The target is a PAN-3 domain-containing protein from Caenorhabditis.

Target sequence: MYRAAGLVALLALSVHAVLEDSSNTAFQLGANATIGLPVSANYRREIRTCTTTCNYDEQLYRVCNGKNKKTCGYWESVKTKKKVASGKTTYNKNKKALIIKNMKESDFGKYMTGNKKTSRYVEQIVSFGK

Starting minibinder: MEEEGKRKYITLKVEAYFKPGSPTEELLEEAEKGAKKILEKAEKSDFLKEKYPNYRPRSVIVAIRKRPGKRDKATYTVVLERVEEEE

Predicted starting complex, target first:
Amino acid sequence: MYRAAGLVALLALSVHAVLEDSSNTAFQLGANATIGLPVSANYRREIRTCTTTCNYDEQLYRVCNGKNKKTCGYWESVKTKKKVASGKTTYNKNKKALIIKNMKESDFGKYMTGNKKTSRYVEQIVSFGK
Amino acid sequence: MEEEGKRKYITLKVEAYFKPGSPTEELLEEAEKGAKKILEKAEKSDFLKEKYPNYRPRSVIVAIRKRPGKRDKATYTVVLERVEEEE
Repeated sequence: MYRAAGLVALLALSVHAVLEDSSNTAFQLGANATIGLPVSANYRREIRTCTTTCNYDEQLYRVCNGKNKKTCGYWESVKTKKKVASGKTTYNKNKKALIIKNMKESDFGKYMTGNKKTSRYVEQIVSFGK
Repeated sequence: MEEEGKRKYITLKVEAYFKPGSPTEELLEEAEKGAKKILEKAEKSDFLKEKYPNYRPRSVIVAIRKRPGKRDKATYTVVLERVEEEE
């Protein structure tokens, strides 16, 4: 019965006040996401997949460059080589960001440049209360 | 360094860590329970009433970070809304 809930309850009494804007790396399910990453030929992400157990799946996105039409523009599992579920994804060079439309549960995770030198977490936002 | 302003909202953050690799349903259930408890405690907190007398807790926003090889993290953002000085 006890999990991490007890840790949360104790911290509420000593809440440290921080004034900040919403992160642009956290999005609601179904939102359009803008994920800042430097220009790269490929992007990678680690997405949790669960069956009987939960494991992380590394996925690859190849930016379309006019010469790779058959293999660009979608996320695929590195392990299985199969296209995976995702929101429609493009890279916008002017914004230096991946754009994912209609975020699905399978779009939240760790995103990286193809060489993995730059990474950031893309978090799922849920809202409680009124 | 923030100026004392009449911001419409103030946010307070609380972080919690979960055991690694929990199924999404269990993680979301625990996050919901935690958020409700945090909001309830914030509403009753004498410390918050004293420190932010013109603000009232209204909601808790949870950002869930699934971290490969580490504990999953929940960041709870308590949203305090400015109330008007009544006459």

All structures and effects of sequence changes described here were predicted by computation, not measured.

The first design changed the binder by Lys37→Leu + Ser59→Trp + Arg65→Tyr. Lys37, in the first helix, had no lasting target contact. On the second strand, Ser59 grazed target Phe128 and Gly129, while Arg65 lay against target Tyr121 and formed a salt bridge with Glu123. With these changes, the binder was predicted to bind far more loosely. No reliable pose emerged, so the loss of Arg65's charge is only one possible cause.

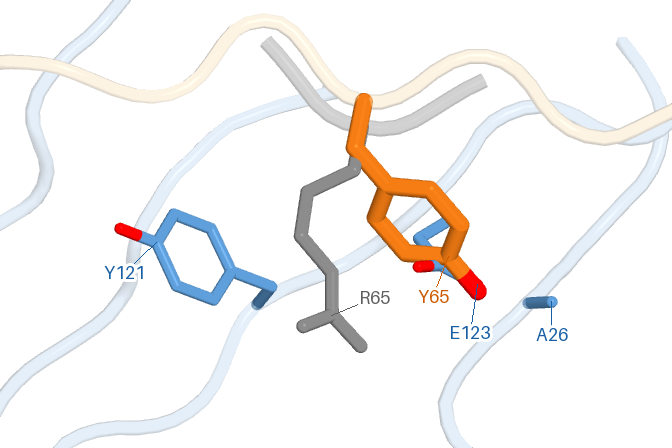
Arg65→Tyr laid onto the earlier pose, with the old side chain gray, the new one orange, and target Ala26, Tyr121 and Glu123 blue. These views use one predicted model apiece and draw its polar contacts as dashes; the text follows the consensus of the predictions, so the two can differ.

Lys41→Tyr + Ile64→Lys replaced a helix residue with no steady partner and a second-strand residue whose backbone paired with target Gln124. Against the working design, still the starting sequence, the variant was at a large predicted disadvantage. It could not be placed with confidence. Lysine favors strands less than isoleucine does, which may have weakened the pairing.

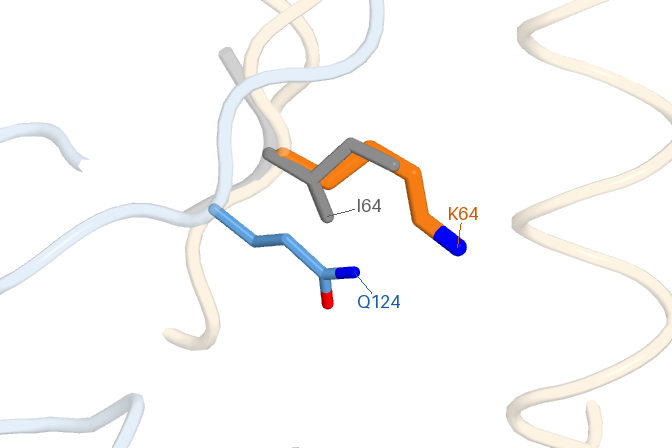
Ile64→Lys laid onto the earlier pose, beside target Gln124.

Arg65→His + Pro68→Phe altered the salt-bridging arginine and a loop proline that rested on target Glu46 and Tyr56. Predicted affinity fell sharply, and the pose was uncertain. A short, mostly neutral histidine would probably replace arginine poorly, and phenylalanine would not constrain the loop as proline does.

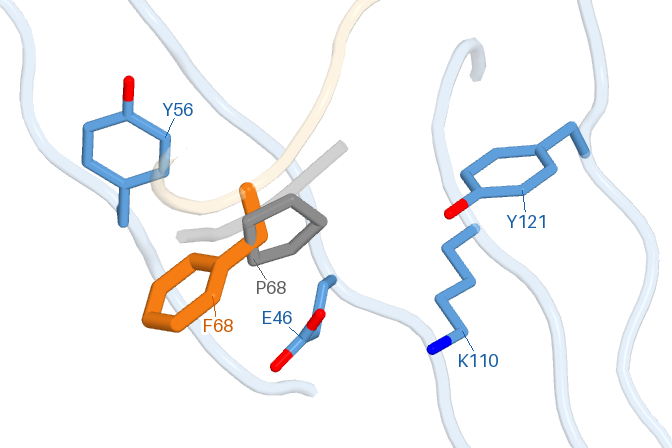
Pro68→Phe with target Glu46, Tyr56, Lys110 and Tyr121.

Val62→Pro + Arg65→Lys again changed the partner of target Glu123, along with a strand valine that paired with the backbone of target Val126 and touched Phe128. The modelled interaction suffered badly, leaving no dependable pose. Proline lacks the amide hydrogen used in strand pairing, which makes it a suspect, although the lysine may have contributed.

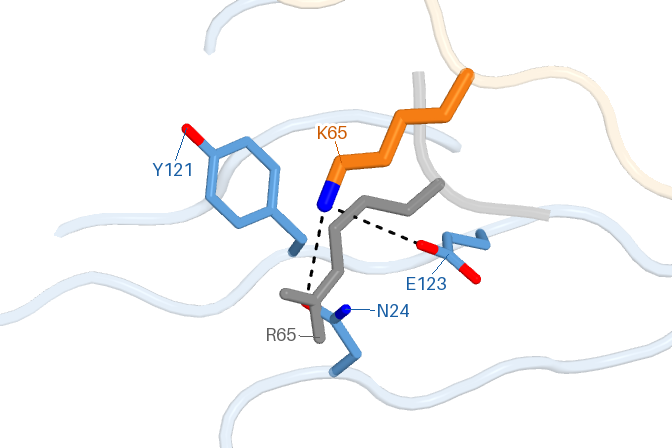
Arg65→Lys with target Asn24, Tyr121 and Glu123.

Tyr17→Glu + Leu39→Glu involved a first-strand tyrosine that brushed target Leu7 and a helix leucine that brushed target Gly129. The pair was roughly neutral for predicted binding and was not kept. Glu17 still grazed the same leucine, while Glu39 had no steady contact, suggesting that neither original side chain contributed much.

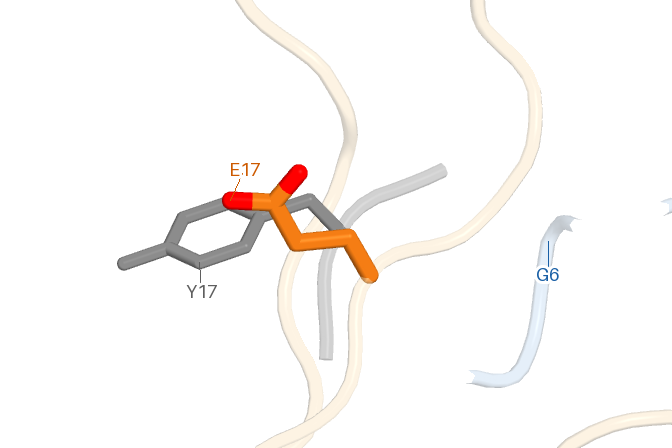
Tyr17→Glu near target Gly6.

Arg65→Tyr + Pro68→Tyr replaced the residues lying on target Tyr121 and Glu123 and on target Glu46 and Tyr56, respectively. The prediction: a far worse binder, with no trustworthy pose. As with histidine and phenylalanine, aromatic rings apparently could not stand in for this arginine and proline together.

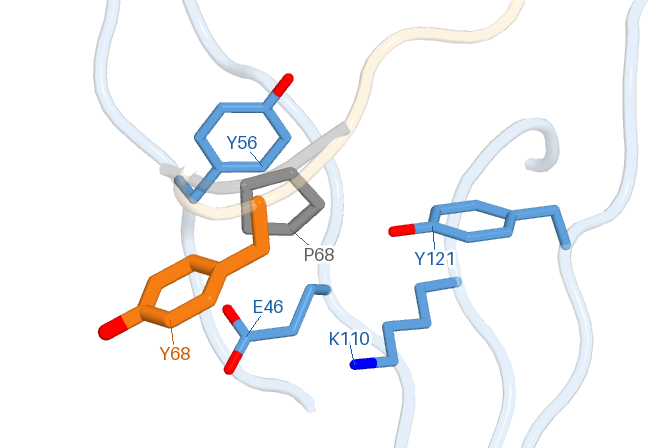
Pro68→Tyr laid onto the earlier pose, with target Glu46, Tyr56, Lys110 and Tyr121.

Leu12→Ile + Ala35→His changed a first-strand contact with target Val15 and a helix contact with target Phe128. Once both were in place, the binder was expected to hold the target much more loosely. Its position was unresolved. Histidine may be too bulky where the helix meets the target's ring, but its effect was not isolated.

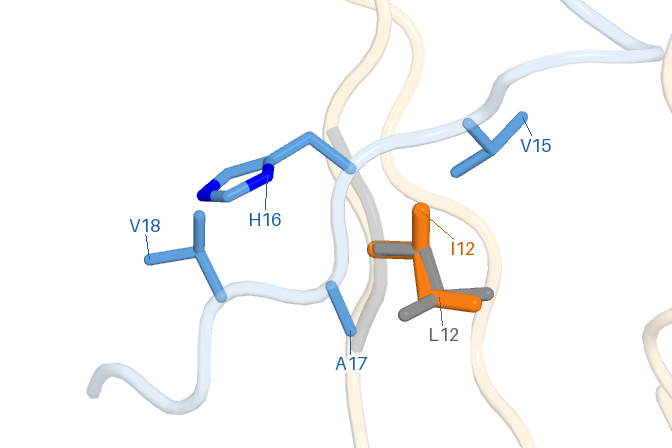
Leu12→Ile laid onto the earlier pose, with target Val15, His16, Ala17 and Val18.

Pro23→Lys + Asp72→Glu affected two loops. Pro23 had only skimmed target Cys50 and Cys54, and Asp72 had a salt bridge to target Arg48. Compared with the working design, the variant had a large predicted advantage and replaced it. In a shifted pose, Lys23 lay against target Cys50 and hydrogen-bonded to the backbone of target Thr51. Glu72 kept the salt bridge, packed against that arginine and added a hydrogen bond to target Tyr56. Longer reach in either loop, or both, probably helped.

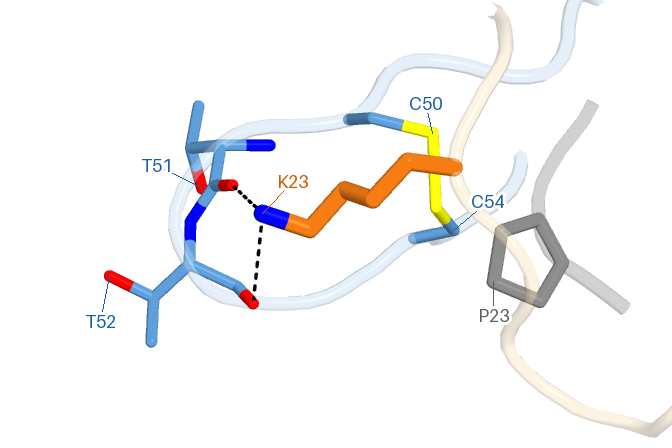
Pro23→Lys with target Cys50, Thr51, Thr52 and Cys54.

Val14→Glu + Ser59→Glu came next, at strand positions where Val14 rested on target Leu10 and Ser59 lightly touched target Phe128 and Gly129. Computed affinity increased, and both changes were carried forward. The pose moved again, with Glu59 hydrogen-bonding to target Ser127 and Glu14 only grazing target Leu10 and Leu13. The new bond is a plausible reason, though the repositioning could also matter.

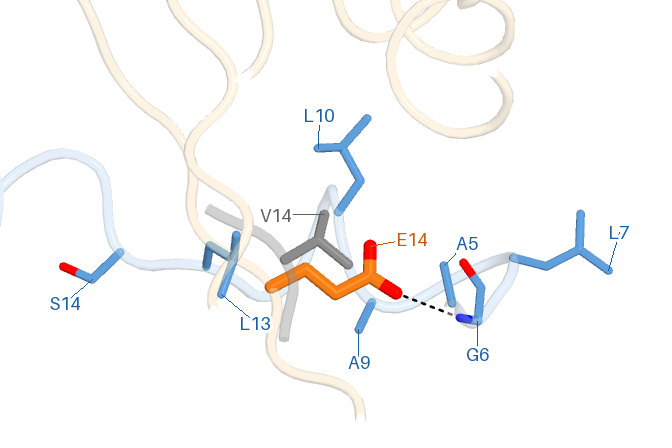
Val14→Glu with nearby target residues, including Gly6, Leu7, Leu10 and Leu13.

Ala16→Gln + Lys51→Leu changed residues in the first strand and second helix, neither in regular contact with the target. The predicted interaction suffered greatly. The new residues made no regular contact either, so the contacts do not explain this result.

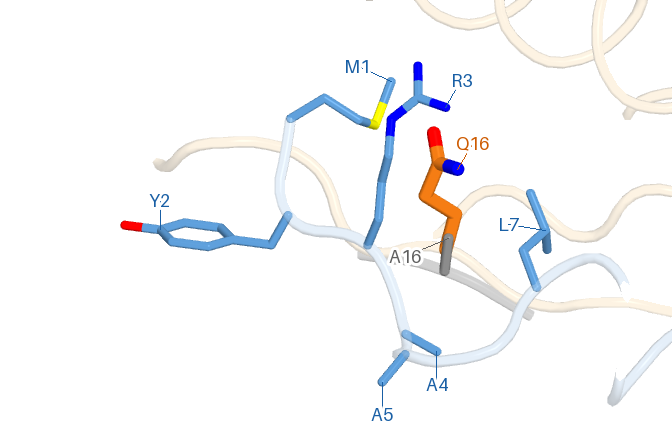
Ala16→Gln with target Met1 through Ala5 and Leu7.

Leu12→Phe + Arg58→Asp + Ile64→Asn were all strand changes. By now Leu12 had no stable partner, Arg58 just reached target Gly129 and Lys130, and Ile64 still paired with target Gln124. The combination was a large loss for predicted binding. Phe12 met target Val8, Asp58 gained backbone pairing and a salt bridge with target Lys130, and Asn64 kept its backbone bond. However, the pose shifted, and binder Lys23, Lys66 and Glu72 lost their polar links to target Thr51, Glu105 and Tyr56, respectively. Those losses may have outweighed the local gains.

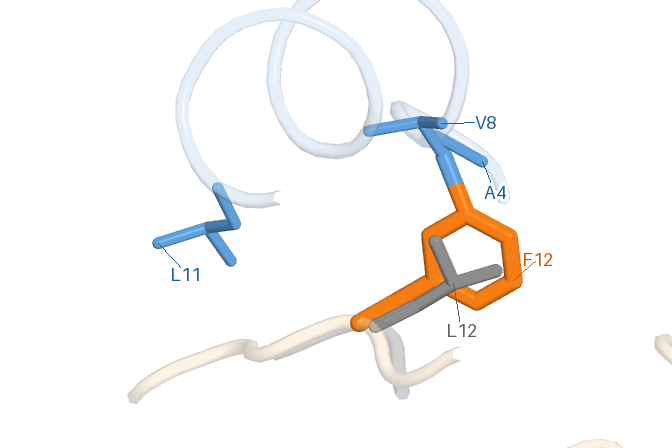
Leu12→Phe with target Ala4, Val8 and Leu11, the old binder laid onto the new pose.

Ser22→Leu + Thr24→Asn + Lys36→Tyr covered a loop and the first helix. Ser22 bonded through its backbone to target Arg48, Thr24 touched target Glu105, and Lys36 had no steady partner. The computed verdict: a better binder, which became the working design. The pose adjusted, and Leu22 kept the backbone bond. Asn24 hydrogen-bonded to target Arg48 and Glu105 and touched Cys50, while Tyr36 settled against target Phe128. An amide can both donate and accept hydrogen bonds, and aromatic rings pack well together, so either addition could explain the gain.

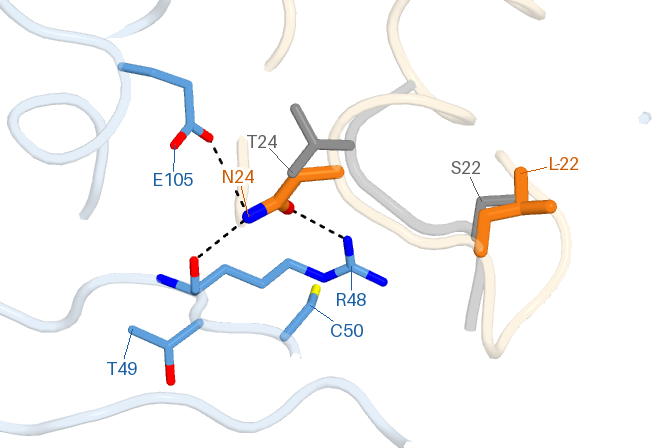
Thr24→Asn and Ser22→Leu with target Arg48, Thr49, Cys50 and Glu105.

Leu12→Glu + Glu14→Gln + Phe18→Met faced the target's N-terminal stretch. Leu12 now touched target Leu10, Glu14 hydrogen-bonded to the backbone of target Gly6 and Leu7, and loop residue Phe18 lay on target Met1. With these substitutions, the binder was predicted to bind about as before, and the working design stayed. Glu12 and Met18 made no lasting contact and Gln14 made only faint ones, which suggests that these N-terminal contacts were worth little.

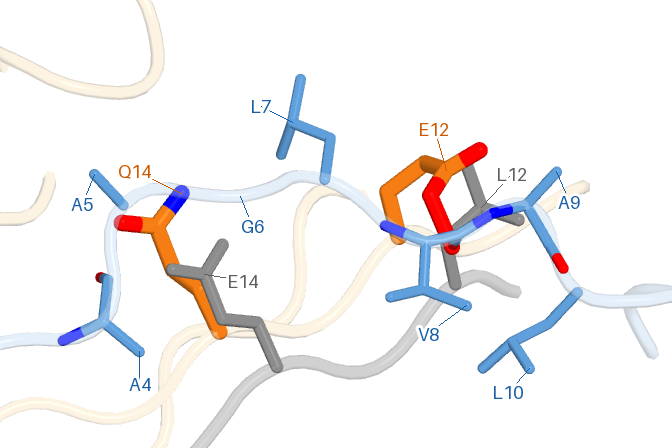
Glu14→Gln and Leu12→Glu with target Ala4 through Leu10.

Tyr36→Glu + Val60→His changed two partners of target Phe128, the helix tyrosine lying against it and the strand valine paired with its backbone. In the predicted comparison, the advantage went to the working design. His60 touched target Phe128 and bonded to the backbone of Gly129, but the original pairing was gone. Binder positions 32, 35 and 36 all lost contact with the phenylalanine, and Asn24 lost its bond to target Glu105. Poorer packing around the ring was a likely cost.

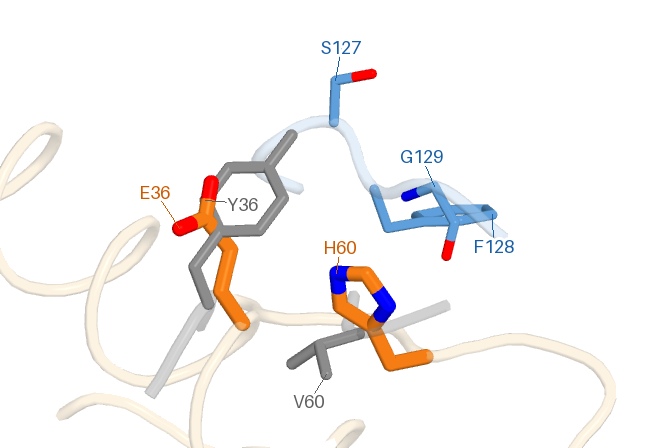
Val60→His and Tyr36→Glu with target Ser127, Phe128 and Gly129.

Val62→Leu + Arg65→Lys altered the second strand where Val62 met target Val126 and Phe128, and Arg65 met target Tyr121 and Glu123. Modelled affinity dropped steeply. Both replacements kept those contacts, including the salt bridge, although Glu59 no longer packed against target Ser127, nor Pro68 against target Tyr121. The contacts hardly account for so large a drop, but the exact shape of valine or arginine may matter.

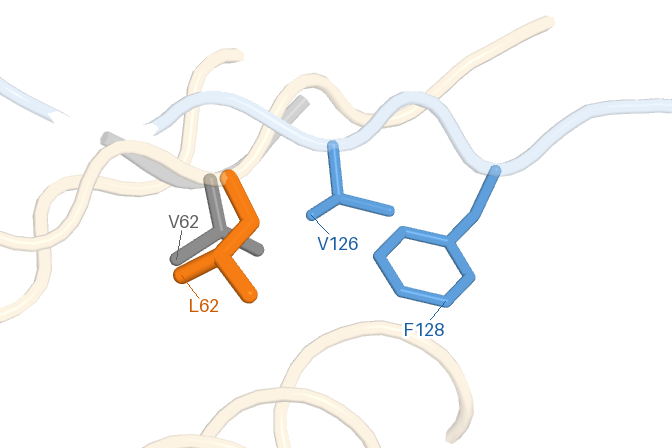
Val62→Leu with target Val126 and Phe128.

Lys33→Met + Ala35→Leu lay in the first helix, where Lys33 had no consistent target contact and Ala35 sat against target Phe128. The computed interaction suffered severely. Leu35 still reached the ring, but the pose shifted, and the hydrogen bonds from Asn24 to target Glu105 and from Glu59 to target Ser127 disappeared. Together with the earlier histidine, this hints that position 35 has little spare room.

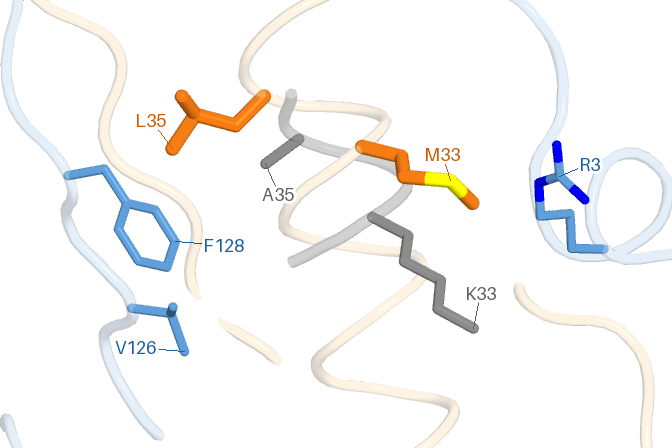
Ala35→Leu and Lys33→Met with target Arg3, Val126 and Phe128.

Tyr36→Val + Ile64→Val shortened the helix residue on target Phe128 and the strand residue paired with target Gln124. This was a large loss for predicted binding. Both valines kept those contacts, but in a shifted pose Lys23 left target Cys50, Glu32 left target Phe128, and Asn24 lost its bond to target Glu105. Smaller side chains may have changed how the binder was seated.

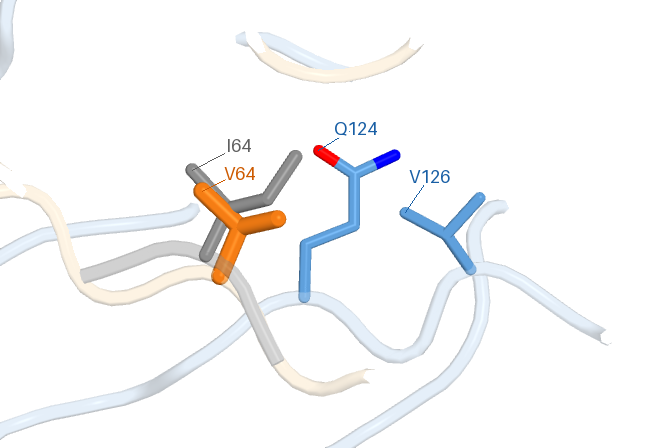
Ile64→Val with target Gln124 and Val126.

The best design overall carried Val14→Glu + Ser22→Leu + Pro23→Lys + Thr24→Asn + Lys36→Tyr + Ser59→Glu + Asp72→Glu. It had a confidently modelled interface and was predicted to bind far better than the start.

Its sequence: MEEEGKRKYITLKEEAYFKPGLKNEELLEEAEKGAYKILEKAEKSDFLKEKYPNYRPREVIVAIRKRPGKREKATYTVVLERVEEEE

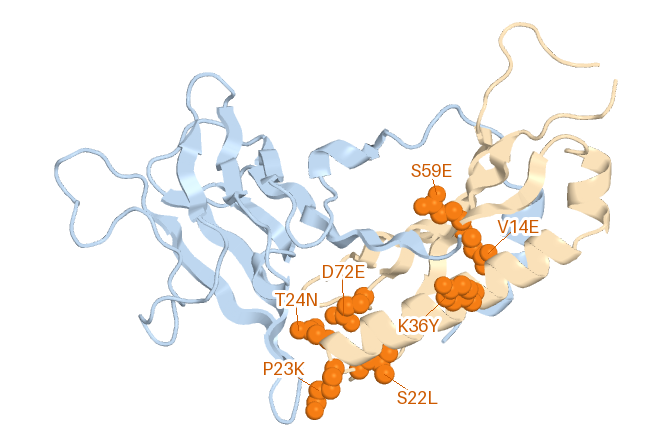
The whole final complex, with the target pale blue, the binder pale orange and side chains that differ from the start as orange spheres.

Against this target, the predictions favor a binder strand whose positions 58, 60, 62 and 64 pair with the backbone of target Lys130, Phe128, Val126 and Gln124. They favor keeping the β-branched Val60, Val62 and Ile64, followed by Arg65 against target Tyr121 and Glu123 and Pro68 against target Tyr56. Around target Phe128, the preferred arrangement has a small Ala35 and an aromatic Tyr36, with Glu59 nearby bonding to target Ser127. The target patch of Arg48, Cys50, Thr51, Tyr56 and Glu105 appears to suit polar side chains that can reach it and form hydrogen bonds, here Lys23, Asn24 and Glu72. Several contacts with the target's N-terminal stretch seem dispensable.

The predictions argue against proline in the pairing strand, bulk at position 35, and even conservative replacements at 62, 64 or 65. They also disfavor new local contacts that come at the expense of the polar bonds made by the binder's loops. Because every change was made alongside others, each preference for a single position remains an inference.